The target was a CinA C-terminal domain-containing protein from Actinomycetota, possibly represented by a single domain: MSQFVITKSVIKRLTKLNKTLSVAESITAGGIAEQLTRVPGSSKVFLGGVIAYSDEIKISQLLIIKSDLKKHTAVSEQVAIEMANNVRKKFKSDYAISTTGVAGPKKAYGQKVGTVWVGISSQKESFAIALALSGDREVIRHATITSALAALERTLKP

The starting binder was a nanobody (VHH): QVQLVESGGGMVQPGGSLRLSCAASGFRFDLFQMSWVRRAPGKGPEWVSYINLIENTIDYADSVKGRFTISRDNAKNTLYLQMNSLKPEDTALYYCARGFVRGGWLIATIWGQGTQVTVSS

The predicted pose of the binder on its target:
Amino acid sequence: MSQFVITKSVIKRLTKLNKTLSVAESITAGGIAEQLTRVPGSSKVFLGGVIAYSDEIKISQLLIIKSDLKKHTAVSEQVAIEMANNVRKKFKSDYAISTTGVAGPKKAYGQKVGTVWVGISSQKESFAIALALSGDREVIRHATITSALAALERTLKP
Amino acid sequence: QVQLVESGGGMVQPGGSLRLSCAASGFRFDLFQMSWVRRAPGKGPEWVSYINLIENTIDYADSVKGRFTISRDNAKNTLYLQMNSLKPEDTALYYCARGFVRGGWLIATIWGQGTQVTVSS
């Protein structure tokens, strides 16, 4: 299923449910927001987000707990969940996606290239999904966007 | 309660084939990357293969590439490993794992009990 087809499905499901979405993007650096906004009518459901590319921005703009960043690093289950939770609260959206990971070409945060966490948050639940992706920087970033949107789409299905 | 239950192991002669299954319950299987890991006698865990939630990233350890095929059926909450051209070196307890596995260690907190594969003449 192409990235655009998944994106249209997410917008359609959110519209049908009358629910809103925000994003907290690190590794994808706005790529999820870019995909969402390609779909006509996305403004009815997509509220916006934060590109949290540094630890300082994660702390100051997403209120990520300093001790969690120290203990787990930015590329972790805990921080992915906090990013999703806190952007959802910041924008008062019904759902949120977060992305954090290592696109390469060098490893970072003690993690291999292709290590990615995708956070999903709603009033009902918050969780993160681990990905181990292959390819160069652009392939990994693209696969992260697709996987994050697919995970949200599947979460929106009862 | 989250469970992973492996099956399909057994004894086989070199060159033979086996298909392993892993039945998942208690979580939304289609949201997670899944992996196979094995533990040979006297050795630590060795990553074998993984498959992501949309099946667009699949990878194998060099030792099994071309012989093993990982797959998943999200409708049945089942992970598979087709093992062809089996060698004595493939003798191990095979585990299904949920989560991030690449790099030799499981990040996931959930493991199955394993299914034994024995390859001997």
């Amino acid at each position: 299923m192409s990235q655009f087809v998944i994106t249209k499905s997410v917008i359609k499901r959110l519209t049908k449910l009358n629910k809103t979405l925000s994003v907290a993007e690190s590794i994808t650096a706005g790529g999820i927001a870019e995909q969402l906004t390609r779909v006509p009518g996305s403004s009815k459901v997509f509220l916006g987000g934060v590109i949290a590319y540094s630890d300082e921005i994660k702390i100051s703009q997403l209120l990520i707990i300093k001790s969690d960043l120290k203990k787990h690093t930015a590329v972790s289950e805990q921080v992915a969940i906090e990013m999703a939770n806190n952007v959802r609260k910041k924008f008062k959206s019904d759902y949120a996606i977060s992305t954090t990971g290592v696109a390469g070409p060098k490893k970072a945060y003690g993690q291999k290239v292709g290590t990615v966490w995708v956070g999903i948050s709603s009033q009902k639940e918050s969780f993160a999904i681990a990905l181990a992706l292959s390819g160069d920087r652009e392939v990994i970033r693209h696969a992260t966007i697709t996987s994050a949107l697919a995970a949200l789409e599947r979460t929106l299905k009862p | 309660q989250v469970q992973l239950v492996e099956s399909g192991g057994g004894m086989v002669q070199p060159g033979g084939s086996l298909r392993l299954s892993c039945a998942a319950s208690g979580f939304r299987f289609d949201l997670f990357q899944m992996s196979w890991v094995r533990r040979a006698p006297g050795k630590g865990p060795e990553w074998v293969s993984y498959i992501n939630l949309i099946e667009n990233t699949i990878d194998y350890a060099d030792s099994v590439k071309g012989r093993f095929t990982i797959s998943r059926d999200n409708a049945k909450n089942t992970l598979y490993l087709q093992m062809n051209s089996l060698k004595p070196e493939d003798t191990a307890l095979y585990y299904c794992a949920r989560g991030f596995v690449r790099g030799g260690w499981l990040i996931a907190t959930i493991w199955g009990q394993g299914t034994q594969v024995t390859v001997s003449s």

The site spanned target strands bearing Trp117 and Glu125 to Leu133, and a helix bearing Thr146 to Thr155. In the starting design, CDR1 and CDR2 reached both the strands and the helix, while CDR3 lay against the strands. Residues are numbered sequentially along each chain, without an antibody numbering scheme. All structures and binding effects described here were predicted by computation, and none was measured.

## Round 1: position 53

The edit put tyrosine in place of Leu53, a CDR2 residue that rested on target Ala151 and hydrogen-bonded through its backbone to target Arg154. Predicted binding was greatly reduced. The variant could not be placed reliably on the target, possibly because the tyrosine hydroxyl suited this largely nonpolar patch poorly.

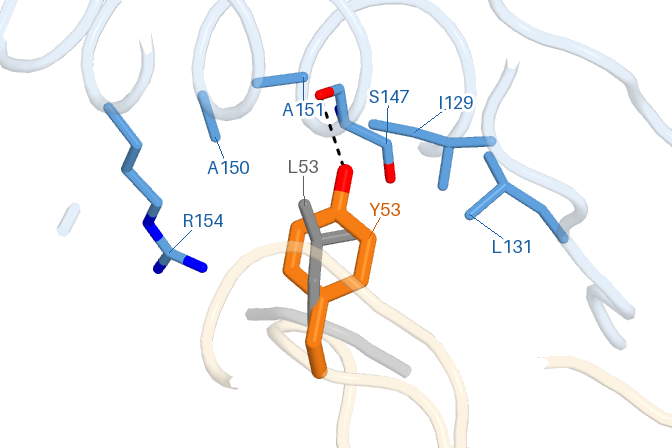
Tyrosine (orange) in place of Leu53 (gray), with target residues in blue, including Ala150, Ala151 and Arg154. Dashes in these pictures mark polar contacts in a single prediction; the text goes by what most predictions agree on, which may be fewer bonds.

## Round 2: position 28

Tyrosine was tried in place of Arg28 in CDR1, which formed a salt bridge with target Glu125 and leaned on target Phe127. Predicted affinity fell, and no dependable binding geometry emerged. An aromatic ring can supply packing, but it probably could not make up for the lost charge pair.

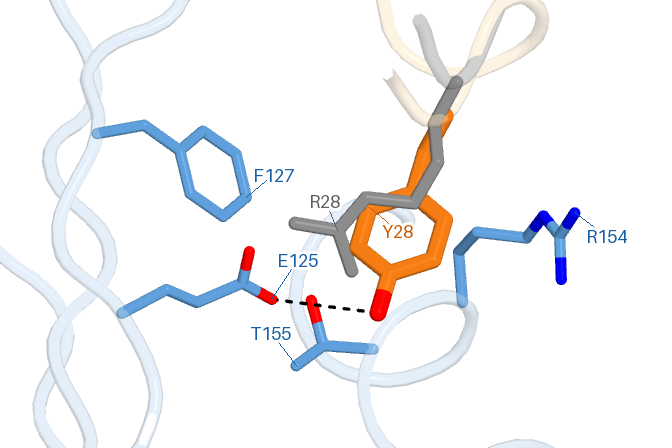
Tyrosine in place of Arg28, with target Glu125, Phe127, Arg154 and Thr155.

## Round 3: position 30

Asp30 in CDR1 lay against target Arg154 and hydrogen-bonded to it through the backbone. With arginine in place of Asp30, the modelled interaction became much weaker. The arrangement of the complex was uncertain, but repulsion between neighbouring arginines was a plausible cause.

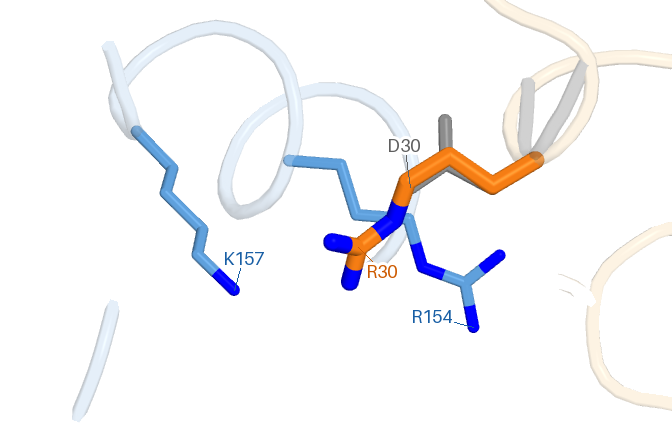
Arginine in place of Asp30, laid onto the earlier design's pose, with target Arg154 and Lys157.

## Round 4: position 100

This round put proline in place of Phe100, a CDR3 residue in contact with target Ala132. Predicted binding was improved, and the variant became the current lead. Pro100 lay along target Ala130, Leu131 and Ala132. Its compact ring probably fitted closer to the strand, and may also have stiffened the loop.

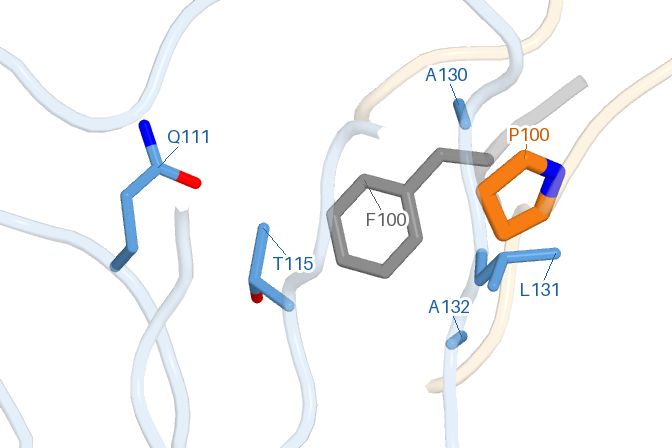
Proline in place of Phe100, with target residues including Ala130, Leu131 and Ala132.

## Round 5: position 28

Aspartate went in place of Arg28, the binder's contact with target Glu125 and Phe127. Predicted affinity fell sharply, and the model settled on no clear pose. Reversing the charge probably turned an attraction to the target glutamate into a repulsion.

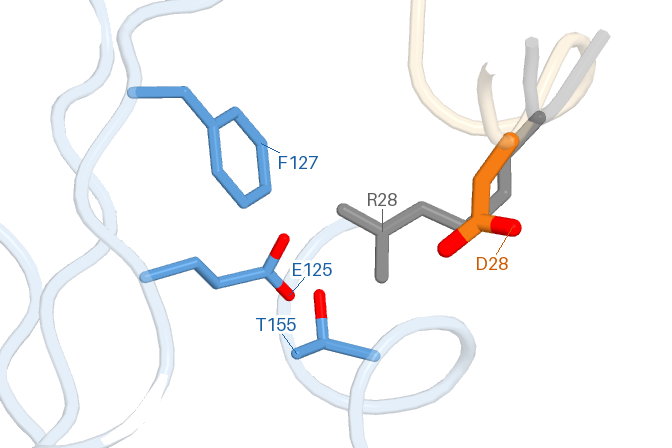
Aspartate in place of Arg28, with target Glu125, Phe127 and Thr155.

## Round 6: position 103

The edit was glutamine in place of Gly103 in CDR3, whose backbone hydrogen-bonded to target Lys112. Predicted binding was essentially unchanged, so the current lead kept glycine. Gln103 only grazed that lysine, while binder Trp105 gained contact with target Thr115. The loss and the gain may have offset each other.

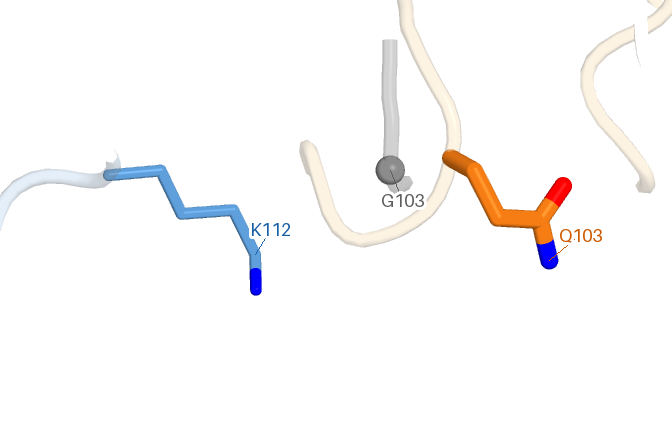
Glutamine in place of Gly103, with target Lys112.

## Round 7: position 53

Phenylalanine was tried in place of Leu53, which touched target Ala151 and made a backbone hydrogen bond to target Arg154. The modelled interaction became much stronger, and the edit joined Pro100 in the current lead.

Phe53 kept the hydrogen bond and spread across target Ser147, Ala150, Ala151 and Arg154. The small side chains on this helix face probably left room for a flat ring, and the contrast with tyrosine pointed to the hydroxyl as the earlier problem, although that variant also lacked Pro100. Elsewhere in the binder, Arg102 gained a hydrogen bond to the backbone of target Ala132, and Trp105 met target Gly114. Gln33 shifted its hydrogen bond from the backbone of target Ala132 to that of Ala130 and left target Leu131, while Arg28 left target Phe127.

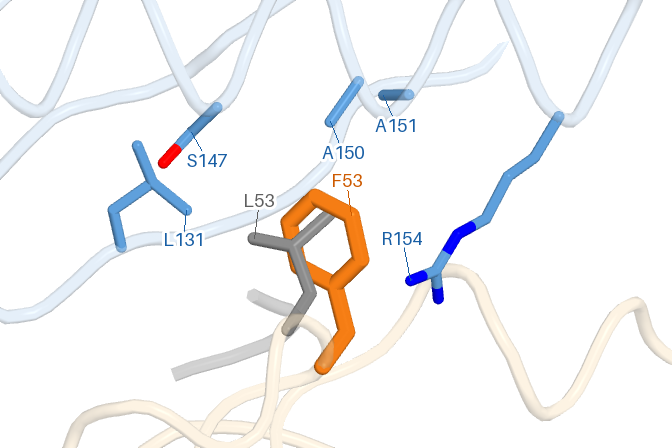
Phenylalanine in place of Leu53, with target Leu131, Ser147, Ala150, Ala151 and Arg154.

## Round 8: position 100

This round put phenylalanine in place of Pro100, which covered target Ala130 to Ala132. Predicted binding was greatly reduced, with no trustworthy pose. Phe53 evidently did not make the proline dispensable, and the bulkier ring may have held CDR3 away from the strand.

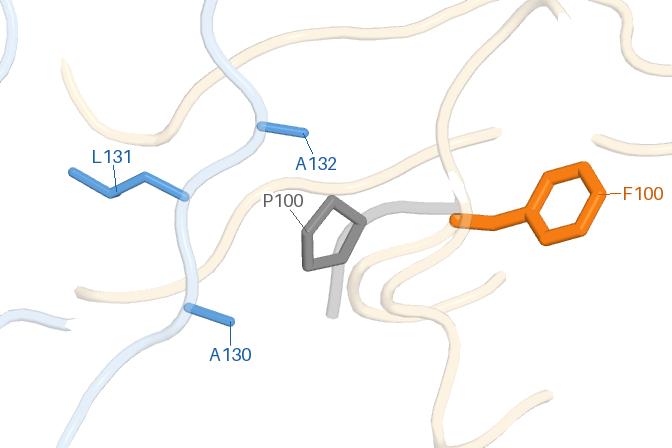
Phenylalanine in place of Pro100, with target Ala130, Leu131 and Ala132.

## Round 9: position 102

Arg102 in CDR3 rested on target Ala132 and hydrogen-bonded to its backbone. Leucine in place of Arg102 brought a large fall in predicted affinity and left the binder's placement unresolved. A leucine side chain cannot donate a hydrogen bond, so the loop probably lost an anchor on the strand.

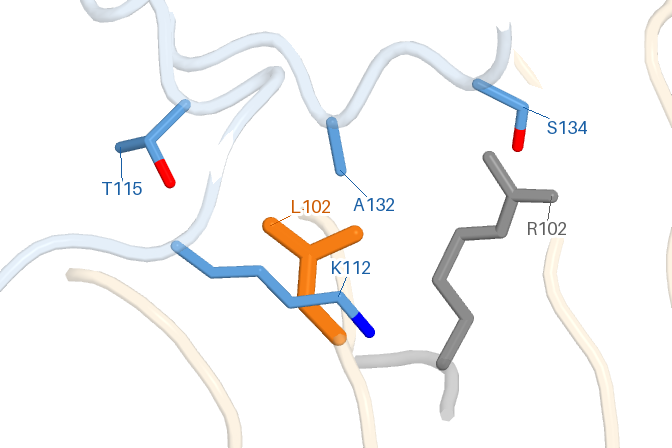
Leucine in place of Arg102, laid onto the earlier design's pose, with target Lys112, Thr115, Ala132 and Ser134.

## Round 10: position 31

Tyrosine went in place of Leu31, a CDR1 residue seated among target Phe127, Ala151 and Arg154. The modelled interaction got much weaker. Tyr31 gave up target Ala151 and reached target Thr155, hydrogen-bonding to its side chain and backbone, while binder Gln33 lost its bond to target Ala130. The ring was perhaps too long for the space between strand and helix.

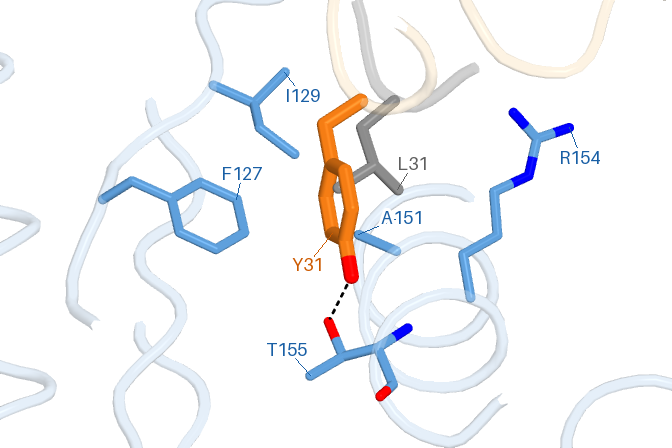
Tyrosine in place of Leu31, with target Phe127, Ile129, Ala151, Arg154 and Thr155.

## Round 11: position 32

The edit was leucine in place of Phe32 in CDR1, which only brushed target Ala128 and Ile129. Predicted affinity fell steeply. Leu32 made no lasting contact with the target, and binder Ile107 came away from target Ala130. These small changes did not readily explain so large an effect, though the ring may have supported the binder's own loops.

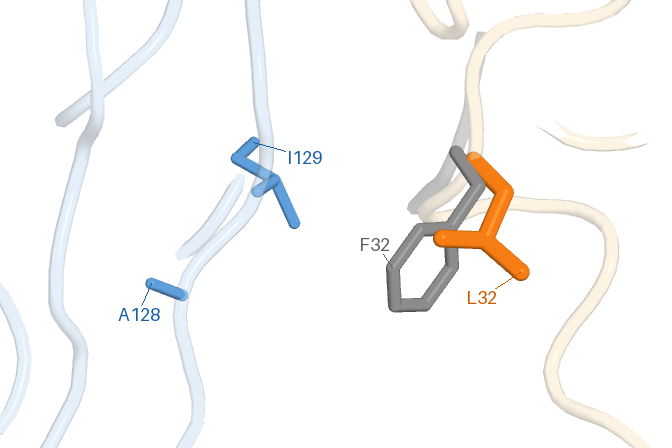
Leucine in place of Phe32, with target Ala128 and Ile129.

## Round 12: position 107

Ile107 in CDR3 sat against target Trp117 and Ala130. With tryptophan in place of Ile107, predicted binding was strongly reduced. The indole touched target Gln111, Thr115 and Trp117 but not Ala130. Binder Ile54 also lost target Ala150, and binder Trp105 lost target Leu133, suggesting that the added bulk shifted the wider interface.

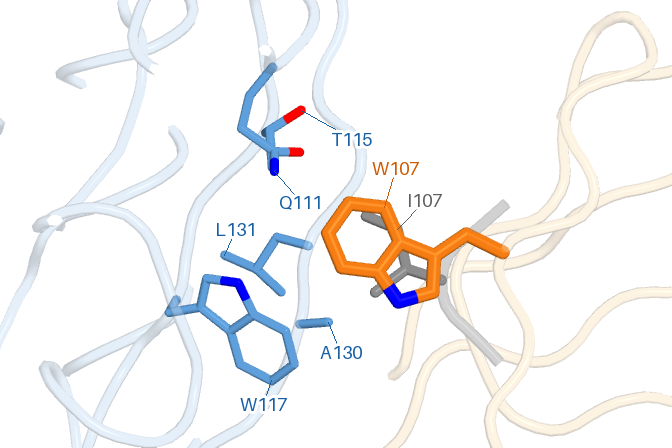
Tryptophan in place of Ile107, with target Gln111, Thr115, Trp117, Ala130 and Leu131.

## Round 13: position 28

Threonine was tried in place of Arg28, which still formed its salt bridge with target Glu125. The modelled interaction weakened greatly. Thr28 had no persistent target contact, and binder Gln33 lost its hydrogen bond to target Ala130. A short, neutral side chain probably offered neither the reach nor the charge to engage the glutamate.

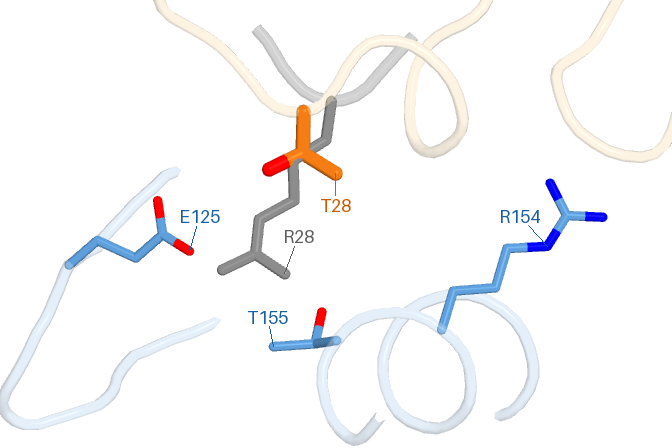
Threonine in place of Arg28, with target Glu125, Arg154 and Thr155.

## Round 14: position 28

This round put glutamine in place of Arg28, the partner of target Glu125. Predicted affinity fell far below that of the current lead. Gln28 lay against target Arg154 and hydrogen-bonded to its backbone, while binder Gln33 again lost its bond to target Ala130. Together with tyrosine, aspartate and threonine, this suggested that the position depended on positive charge.

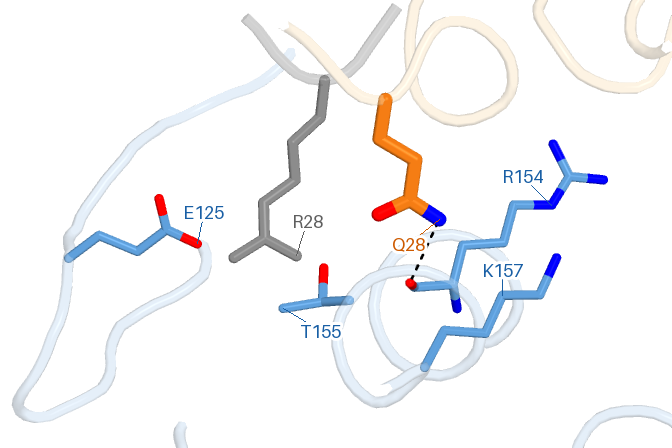
Glutamine in place of Arg28, with target Glu125, Arg154, Thr155 and Lys157.

## Round 15: position 31

Phenylalanine went in place of Leu31, which contacted target Phe127, Ala151 and Arg154. Predicted binding was much reduced. Phe31 kept those partners and added target Ile129 and Thr155, but binder Ile54 lost target Ala150. As with tyrosine, a ring here may have disturbed the surrounding fit despite touching more of the target.

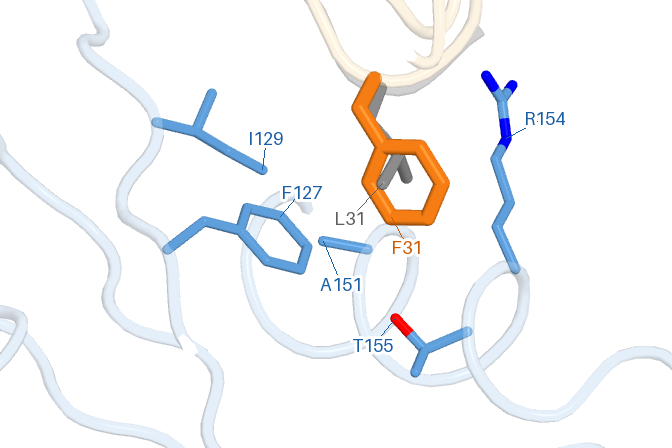
Phenylalanine in place of Leu31, with target Phe127, Ile129, Ala151, Arg154 and Thr155.

## Round 16: position 33

The edit was aspartate in place of Gln33, a CDR1 residue hydrogen-bonded to the backbone of target Ala130. Predicted affinity rose, and the edit was carried into the current lead. Asp33 only skimmed target Ala130, Leu131 and Ala132, so its contacts did not explain the gain. A shorter side chain may have given its neighbours room to settle.

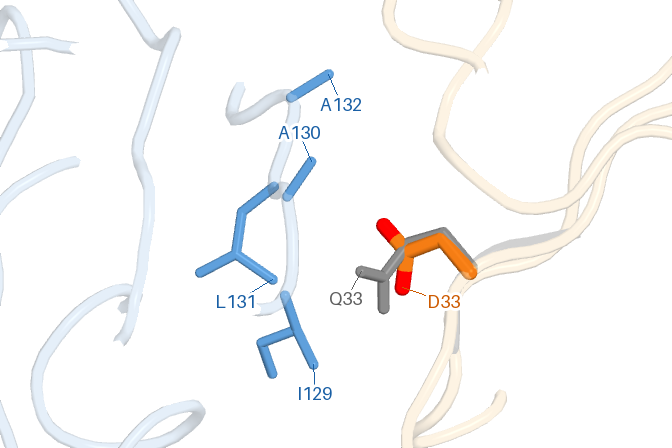
Aspartate in place of Gln33, with target Ile129, Ala130, Leu131 and Ala132.

## Round 17: position 31

Lysine was tried in place of Leu31, still seated among target Phe127, Ala151 and Arg154. The modelled interaction became far weaker, and no reliable complex was obtained. Burying a charge in a mostly nonpolar spot, beside a target arginine, was probably costly.

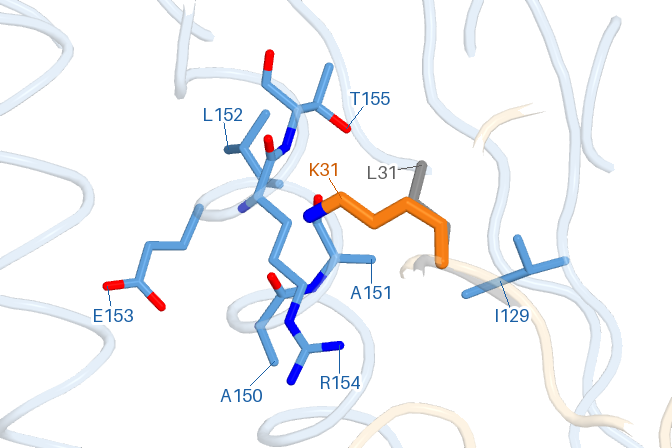
Lysine in place of Leu31, laid onto the earlier design's pose, with target residues including Ile129, Ala151 and Arg154.

## Round 18: position 100

With Asp33 now in the binder, phenylalanine went in place of Pro100, which lay along target Ala130 to Ala132. Predicted binding was greatly reduced, and the pose was uncertain. Proline was thus preferred to phenylalanine in every background tested, probably for its close fit to the strand or its effect on loop shape.

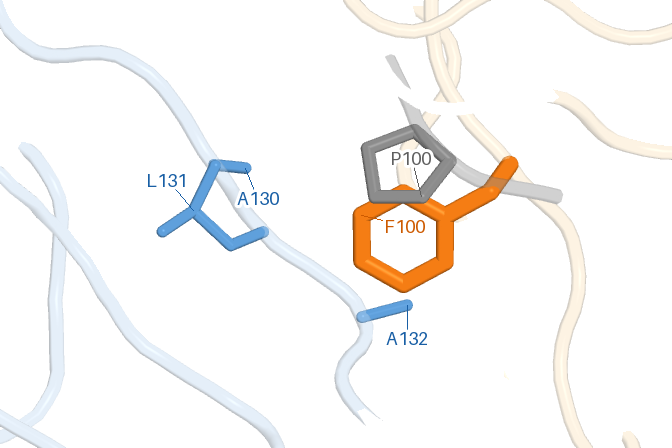
Phenylalanine in place of Pro100, with target Ala130, Leu131 and Ala132.

## The final design

The best design came from round 16 and carried aspartate in place of Gln33, phenylalanine in place of Leu53 and proline in place of Phe100. Its predicted binding was greatly improved over the start, and its interface was modelled with confidence.

Final sequence: QVQLVESGGGMVQPGGSLRLSCAASGFRFDLFDMSWVRRAPGKGPEWVSYINFIENTIDYADSVKGRFTISRDNAKNTLYLQMNSLKPEDTALYYCARGPVRGGWLIATIWGQGTQVTVSS

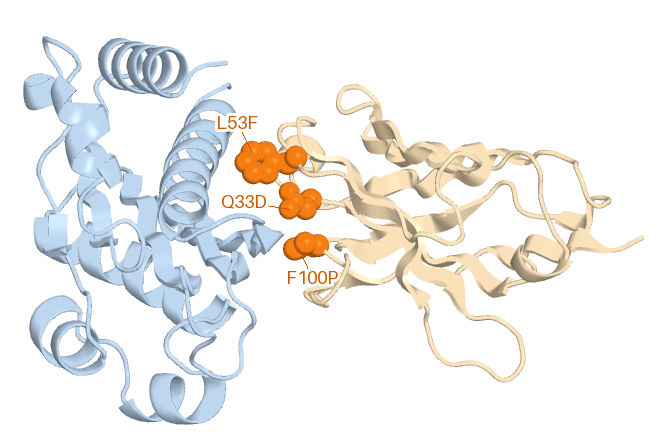
The final complex, with the target in pale blue, the binder in pale orange and the side chains that differ from the start as orange spheres.

## What the target wants from a binder

Where the target's helix met its strands, the predictions favored nonpolar side chains of well-matched size. Binder Phe53 covered the helix face and reached target Ile129 and Leu131, with binder Ile54 alongside. Position 31 favored leucine against target Phe127 and Ala151, and position 32 favored phenylalanine, which finally rested on target Ile129.

Along the strands, the models preferred a compact proline at binder position 100 and isoleucine over tryptophan at 107, with binder Trp105 adding broad contact around target Thr115. Among polar residues, they favored arginine at 28 to pair with target Glu125, aspartate over arginine at 30 beside target Arg154, arginine at 102 to bond with the backbone of target Ala132, and aspartate over glutamine at 33.

The predictions argued against removing either of those binder arginines, placing positive charge at 30 or 31, using tyrosine at 53, or putting aromatic bulk at 31, 100 or 107. Added contacts alone were a poor guide, since several variants touched new target residues while predicted affinity fell.